# Mutating a minibinder against a Pseudomonas AraC family regulator

The target is an AraC family transcriptional regulator from Pseudomonas.

Target sequence: MAHASLIAVSTPVTPTAKTTGGLSPWREKLVKKMILDGLSETLEITRLAEACALSRSHFSRAFKRSTGQSPQAWIRAQRIARAKHLMQSTDLTLTQISLECGFCDQAHFCHLFTHSAGISPFAWRSRVQRAQPYALGAG

Starting binder: SDDVSFMSDFFEEFKNSDDAEEALRLFKRLYRYFIRRARSSEEAREIRRVFREYERLFLRLIRRQRRRRRRRRRRR

Folding the sequences together gives this model.
Amino acid sequence: MAHASLIAVSTPVTPTAKTTGGLSPWREKLVKKMILDGLSETLEITRLAEACALSRSHFSRAFKRSTGQSPQAWIRAQRIARAKHLMQSTDLTLTQISLECGFCDQAHFCHLFTHSAGISPFAWRSRVQRAQPYALGAG
Amino acid sequence: SDDVSFMSDFFEEFKNSDDAEEALRLFKRLYRYFIRRARSSEEAREIRRVFREYERLFLRLIRRQRRRRRRRRRRR
């Protein structure tokens, strides 16, 4: 459906059914905002789909077409990215970080993090802290 | 103001839509999501105020599109 590629404001066409491609730009922007705003909470795919006026199955297909990942995989990636940020920028424990990022518990966090990063969260944090300057010892 | 900025962006993207009625339906869904998540009465009031402003603009677009459709049908 190349010629009906946009439900954009600047395209004067009868609205193309949301099923012909990925998410429209505003739907993609909205759902990414909803996910990032709610990472520490339970994110229900049905509620994301409802915000886009799409069924759950249609939303999941369109999201994957737009982003290359299922909504569940994309959410996990964002949670891992936030966890990395918190490990670098705070003194929060891994237990605290797992809760702040919306993981069920630390064991679940460690499992998913290790699959994503290739090493445990503890090892990863140690590696990045060694690579950063300290207040003392920087000469 | 982040939710307010998002509503403004939505209007800018859809002000030239061929189907302003569908655009308004989607905008109402967006509004319901933001109002449910408002963290204070002040934030909710601002979201409602901004929503009402853009709703009026969409209603004007809808009336304009209906007039164009009626003129095209009569010329047939």

All structures and binding effects described here are computed, and none is measured.

## Round 1: F to G at position 14

Mutating F to G at position 14 is predicted to make the binder neither tighter nor looser than its parent, the starting design. The mutation strips an aromatic ring from helix 1, but neither version can be placed reliably on the target, so contacts offer no explanation. The parent stays.

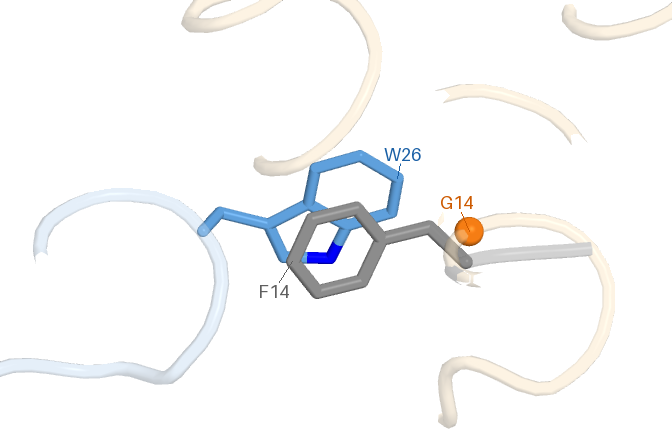
F to G at position 14 near target W26, with the old binder overlaid on the new pose, the old side chain gray, the new residue orange and the target blue. Throughout, dashed lines are the polar contacts of just the one model drawn; the description keeps to bonds found in a majority of the models.

## Round 2: F to Y at position 6, F to I at 10, N to L at 16

This round tries F to Y at position 6, F to I at 10 and N to L at 16; predicted binding drops. Two mutations alter aromatic residues of helix 1, and the third makes a loop more hydrophobic. The binding mode remains uncertain, so the loss cannot be traced. All three are discarded.

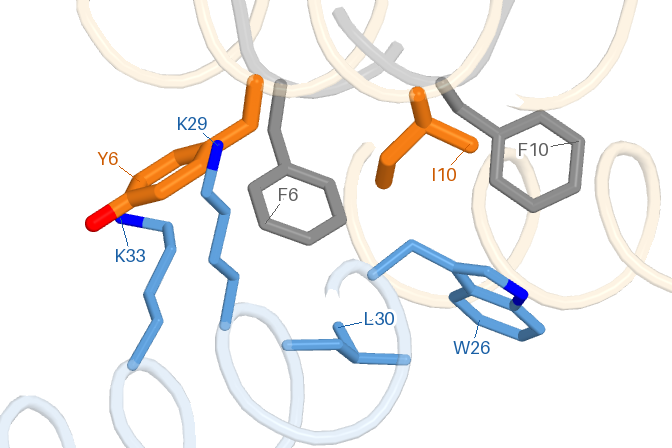
F to Y at position 6 and F to I at 10, with target W26, K29, L30 and K33.

## Round 3: F to A at position 14, R to N at 29, L to Y at 61

What F to A at position 14, R to N at 29 and L to Y at 61 do together is boost predicted binding. The binder now settles into a definite pose. Its N29, on helix 2, rests against target A51 and hydrogen bonds to that residue's backbone, a job well suited to a short amide side chain.

Binder A14 and Y61, the latter on helix 3, make no consistent contact. N29 is thus a plausible contributor, although no variant isolates it. The triple mutant becomes the parent.

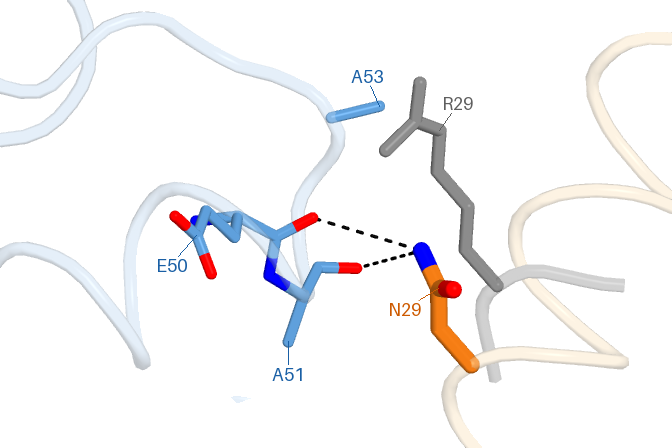
R to N at position 29, with target E50, A51 and A53.

## Round 4: Y to R at position 33

In the model, Y to R at position 33 renders the binder less sticky toward the target. Either side chain reaches from helix 2 to target M34, but the pose moves. Binder E13 and A14 gain packing around target W26, while the salt bridges from binder E13 and E22 to target K29 and R27 break, as does the hydrogen bond to target A51. The ring may seat the helix better than a flexible, charged chain does. Y33 stays.

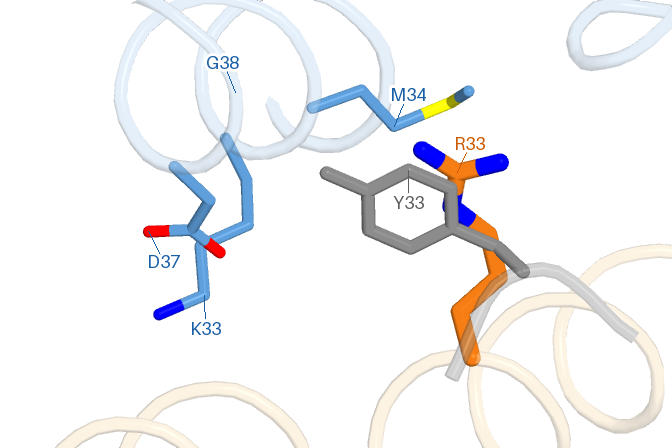
Y to R at position 33, with target K33, M34, D37 and G38.

## Round 5: F to M at position 6, E to Q at 13, F to H at 34

Combining F to M at position 6, E to Q at 13 and F to H at 34 is expected to make a far looser binder. In the parent, F6 nestles among target K29, L30 and K33, E13 pairs with target K29, and F34 leans on target K33. The mutant has no dependable pose. Losing two nonpolar rings and a charge could account for this, but their shares cannot be separated. The parent is kept.

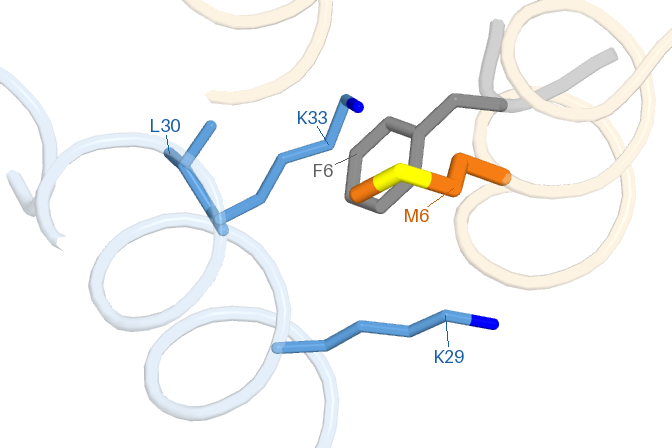
F to M at position 6, with target K29, L30 and K33.

## Round 6: S to E at position 5

With S to E at position 5, modelled binding holds steady. Neither side chain at this helix 1 position keeps in touch with the target, so the added charge presumably has little to act on. S5 stays.

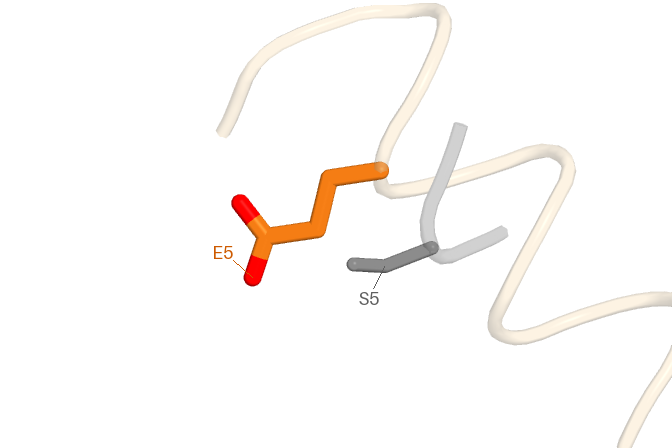
S to E at position 5, with no target residue near enough to draw.

## Round 7: E to L at position 13

What E to L at position 13 does, basically, is leave predicted binding as it was. The salt bridge to target K29 gives way to leucine packing against target W26 and K29. Elsewhere, binder E22 gains contact with target W26, and binder N29 loses its packing against target A51. Nonpolar contact appears to compensate for the lost charge pair. The mutation is not adopted.

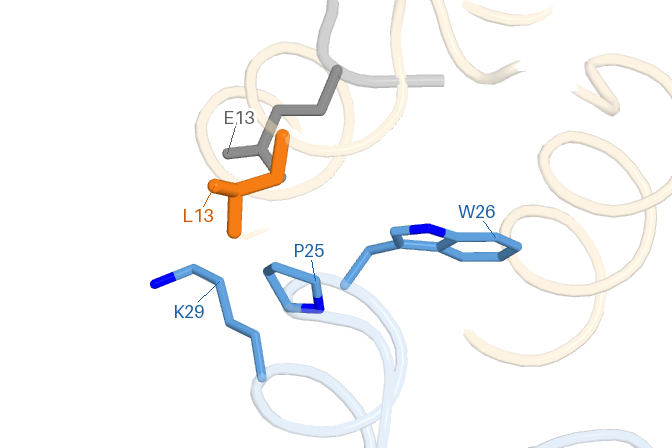
E to L at position 13, with target P25, W26 and K29.

## Round 8: L to V at position 26

By prediction, L to V at position 26 renders the binder much stickier toward the target. The leucine, on helix 2, touches target W26, R27, C52 and A53, whereas valine touches only target W26 and C52. However, binder A14 and A23 now both meet the target tryptophan, and binder D3 no longer sits close to the like charge of target D37.

The shorter side chain probably lets its neighbors close around the tryptophan. A residue can give up contacts of its own and still improve the interface. V26 is carried forward.

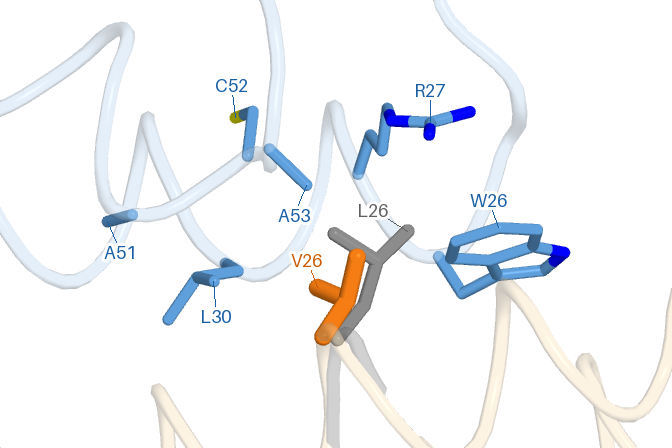
L to V at position 26, old binder overlaid on the new pose, with target W26, R27, L30, A51, C52 and A53.

## Round 9: D to E at position 2, E to K at 12, L to I at 30

Together, D to E at position 2, E to K at 12 and L to I at 30 are predicted to make the binder far looser. Binder E2 only grazes target K33, binder K12 has no regular partner, and I30 meets target L30 as the leucine does. Yet the binder moves, losing its E13 salt bridge and the packing of A14 and A23 against target W26. Isoleucine's branch near the backbone may fit poorly, though it is not tested alone. The set is dropped.

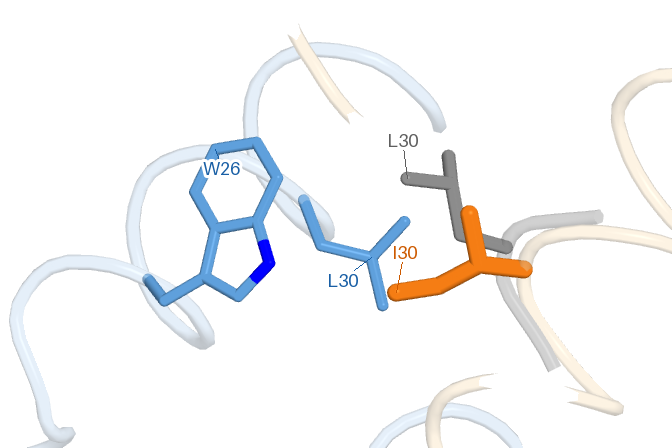
L to I at position 30, with target W26 and L30.

## Round 10: S to G at position 8, A to S at 23, Y to E at 33

This round tries S to G at position 8, A to S at 23 and Y to E at 33; computed binding falls sharply. Position 8 makes no lasting contact, and S23 still touches target W26. Binder E33, however, loses the tyrosine's packing against target M34 and its hydrogen bond to target D37, an acid that glutamate might repel.

The binder's E13 salt bridge and N29 hydrogen bonds also vanish, and new contacts from its D19 to target W26 evidently do not compensate. No single mutation can be blamed, and none is kept.

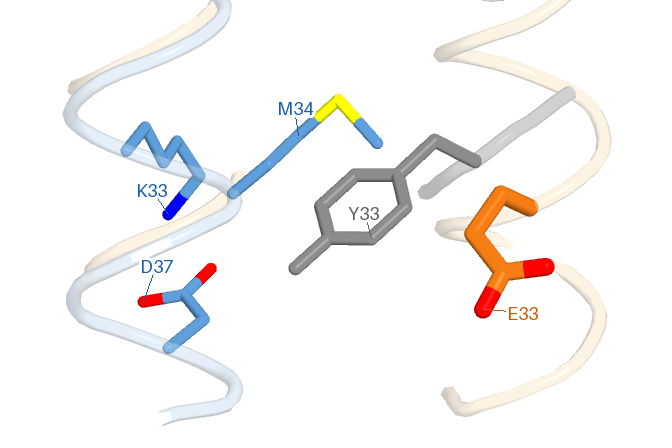
Y to E at position 33, with target K33, M34 and D37.

## Round 11: A to V at position 23

The effect of A to V at position 23 is to reduce predicted binding. Both residues contact target W26 from helix 2. With valine, binder E13 reaches target P25, and binder D3 comes near the like charge of target D37. The extra bulk probably disturbs a close fit against the tryptophan. A23 stays.

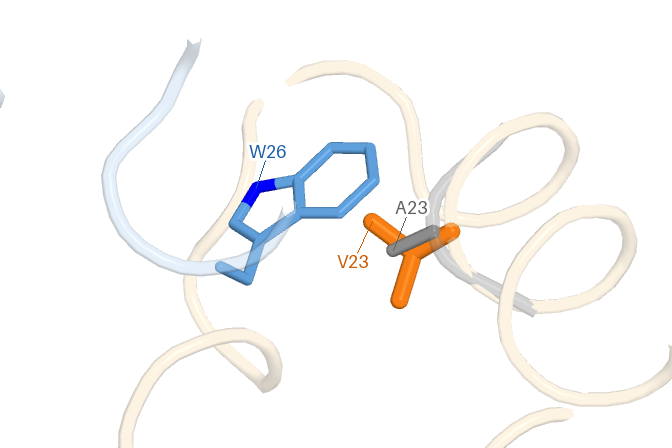
A to V at position 23, with target W26.

## Round 12: E to K at position 12

In the model, E to K at position 12 renders the binder no more or less sticky. Neither residue engages the target from this spot on helix 1. The same charge reversal appears in round 9, so that loss more likely involves position 2 or 30. The parent is unchanged.

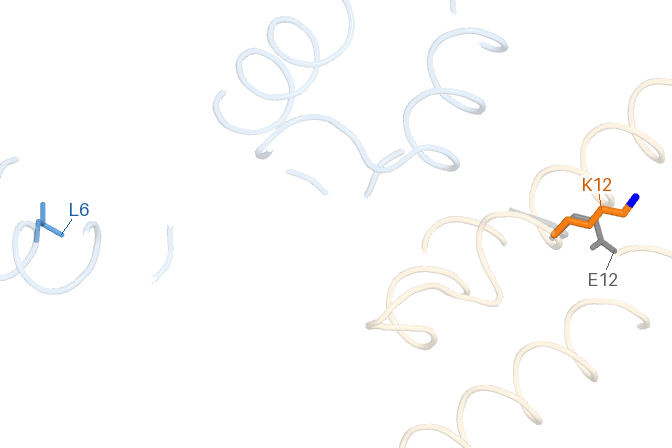
E to K at position 12, with target L6.

## Round 13: L to A at position 30

Mutating L to A at position 30 is expected to make a tighter binder than the parent. Alanine keeps the contact with target L30, and the only new feature is a seemingly unfavorable approach of binder D3 to target D37, so the contacts do not explain the gain. A small residue with a strong helical preference may simply fit more easily here. A30 is carried forward.

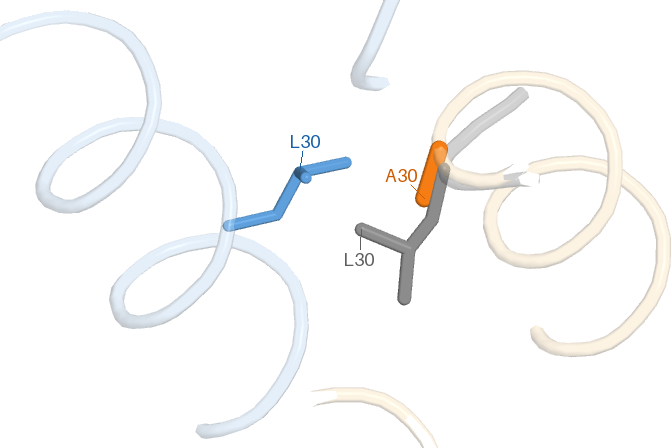
L to A at position 30, with target L30.

## Round 14: D to E at position 9

With D to E at position 9, binding holds steady, according to the model. The longer acid on helix 1 just brushes target K29, and binder E22 gains packing against target R27. These additions seem too marginal to matter, and D9 stays.

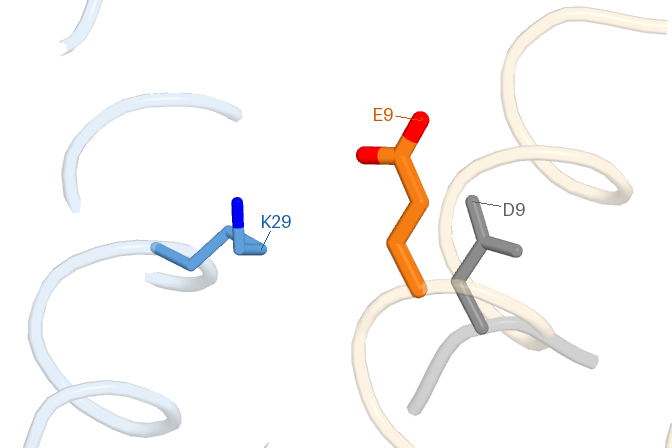
D to E at position 9, with target K29.

## Round 15: V to L at position 4, E to L at 13, F to G at 51

What V to L at position 4, E to L at 13 and F to G at 51 do is leave predicted binding about where it was. Positions 4 and 51 have no persistent target contact before or after. L13 gives up the salt bridge but preserves packing against target W26 and K29, which also gain contacts from binder E22 and D9, respectively. As in round 7, the charge pair looks replaceable. The parent is retained.

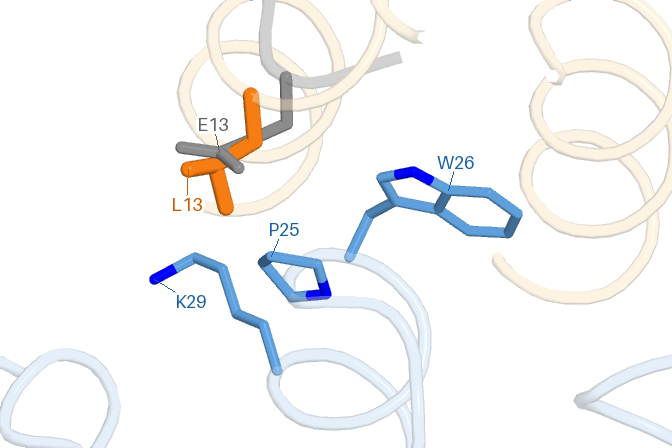
E to L at position 13, with target P25, W26 and K29.

## Round 16: D to N at position 2, D to E at 19, A to E at 23

As computed, D to N at position 2, D to E at 19 and A to E at 23 render the binder far less sticky. Binder N2 loses a salt bridge to target K33, though it also escapes the like charge of target D37. Loop position 19 holds no contact in either form.

Binder E23 hardly reaches target W26, and binder A14 loses that ring, although F6 gains it. A large, charged residue at 23 is a reasonable suspect given round 11, but it is not isolated here. All three are discarded.

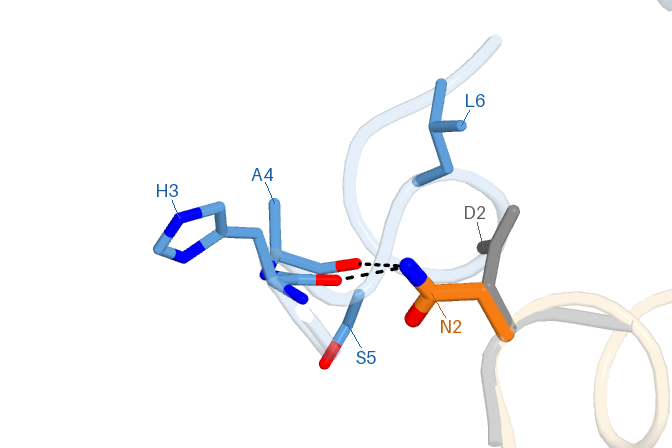
D to N at position 2, old binder overlaid on the new pose, with target H3, A4, S5 and L6.

## Round 17: E to L at position 13, A to L at 30, R to G at 71

Combining E to L at position 13, A to L at 30 and R to G at 71 is predicted to make the binder neither tighter nor looser. In a shifted pose, L13 lies against target P25, W26 and K29, position 30 still meets target L30, and position 71 remains unengaged. Binder D3 loses its salt bridge to target K33, but binder D9 forms one with target K29, and Y33 hydrogen bonds to target D37. These gains may offset the cost of restoring leucine at 30. The parent stays.

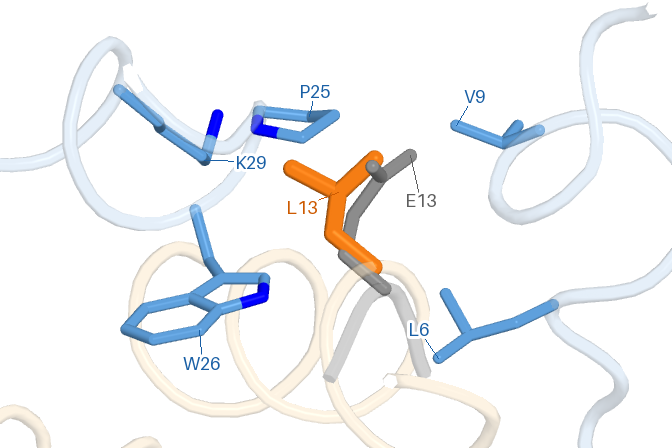
E to L at position 13, old binder overlaid on the new pose, with target L6, V9, P25, W26 and K29.

## Round 18: F to H at position 6

This round tries F to H at position 6; predicted binding drops steeply. The phenylalanine lies against target K29, L30 and K33, whereas the histidine mutant cannot be placed with confidence. Lysines have long hydrocarbon stems, and together with leucine these probably form a greasy patch that suits a smaller, polar ring poorly. F6 stays.

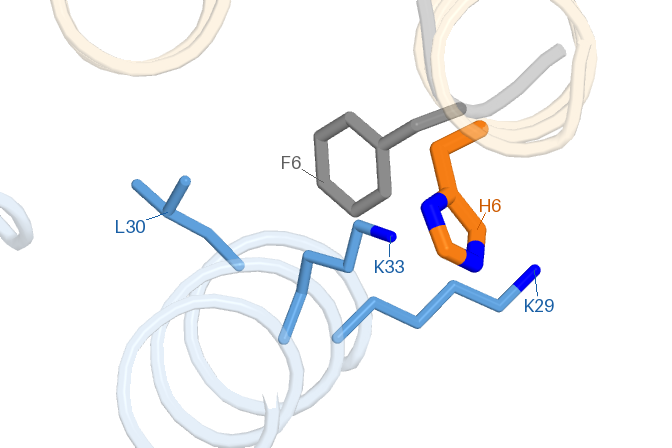
F to H at position 6, with target K29, L30 and K33.

## Round 19: V to A at position 26

What V to A at position 26 does is greatly reduce modelled binding. Alanine still touches target W26 but no longer reaches target C52, and binder N29 loses its hydrogen bond to target A51. New contacts from binder D19 to target W26 and from binder E13 to target P25 do not rescue it. Leucine thus seems too large for this site and alanine too small. V26 stays.

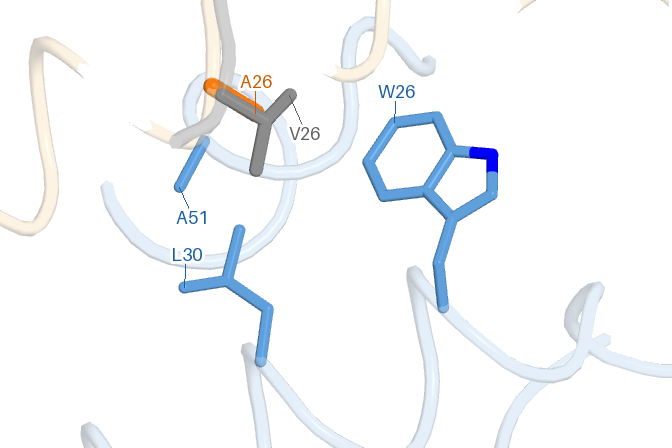
V to A at position 26, old binder overlaid on the new pose, with target W26, L30 and A51.

## The resulting design and what the target wants

The best design is the one from round 13, predicted to bind far better than the start and with a confidently modelled interface. It carries F to A at position 14, L to V at 26, R to N at 29, L to A at 30 and L to Y at 61.

Final binder: SDDVSFMSDFFEEAKNSDDAEEALRVFKNAYRYFIRRARSSEEAREIRRVFREYERLFLRYIRRQRRRRRRRRRRR

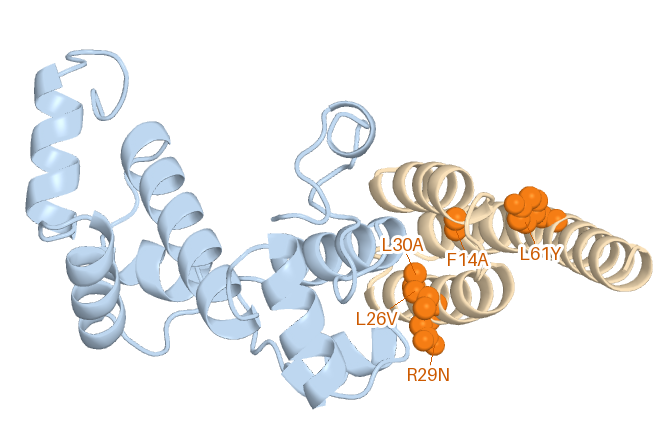
The whole final complex, with the target pale blue, the binder pale orange and side chains that differ from the start as orange spheres.

The predictions favor a binder that fits closely around target W26, using F10, E13 and A14 from helix 1 and A23 and V26 from helix 2. Size matters on helix 2: of the residues tried, alanine does best at 23, valine at 26, and alanine at 30, opposite target L30. Position 13 accepts either glutamate or leucine. Farther along the target helix, the favored design uses aromatic rings, with F6 against target K29, L30 and K33, Y33 against target M34, and F34 against target K33.

Polar contacts complete the modelled interface, although their individual worth is untested. Binder N29 hydrogen bonds to the backbone of target E50 and A51, binder E22 pairs with target R27, binder R37 with target E41, and binder D2 and D3 with target K33.

The predictions disfavor histidine at binder position 6, a charged replacement for Y33, extra bulk at 23, and either leucine or alanine at 26. They show no benefit from changing the charge at positions 5 and 12, which lie outside the contact surface.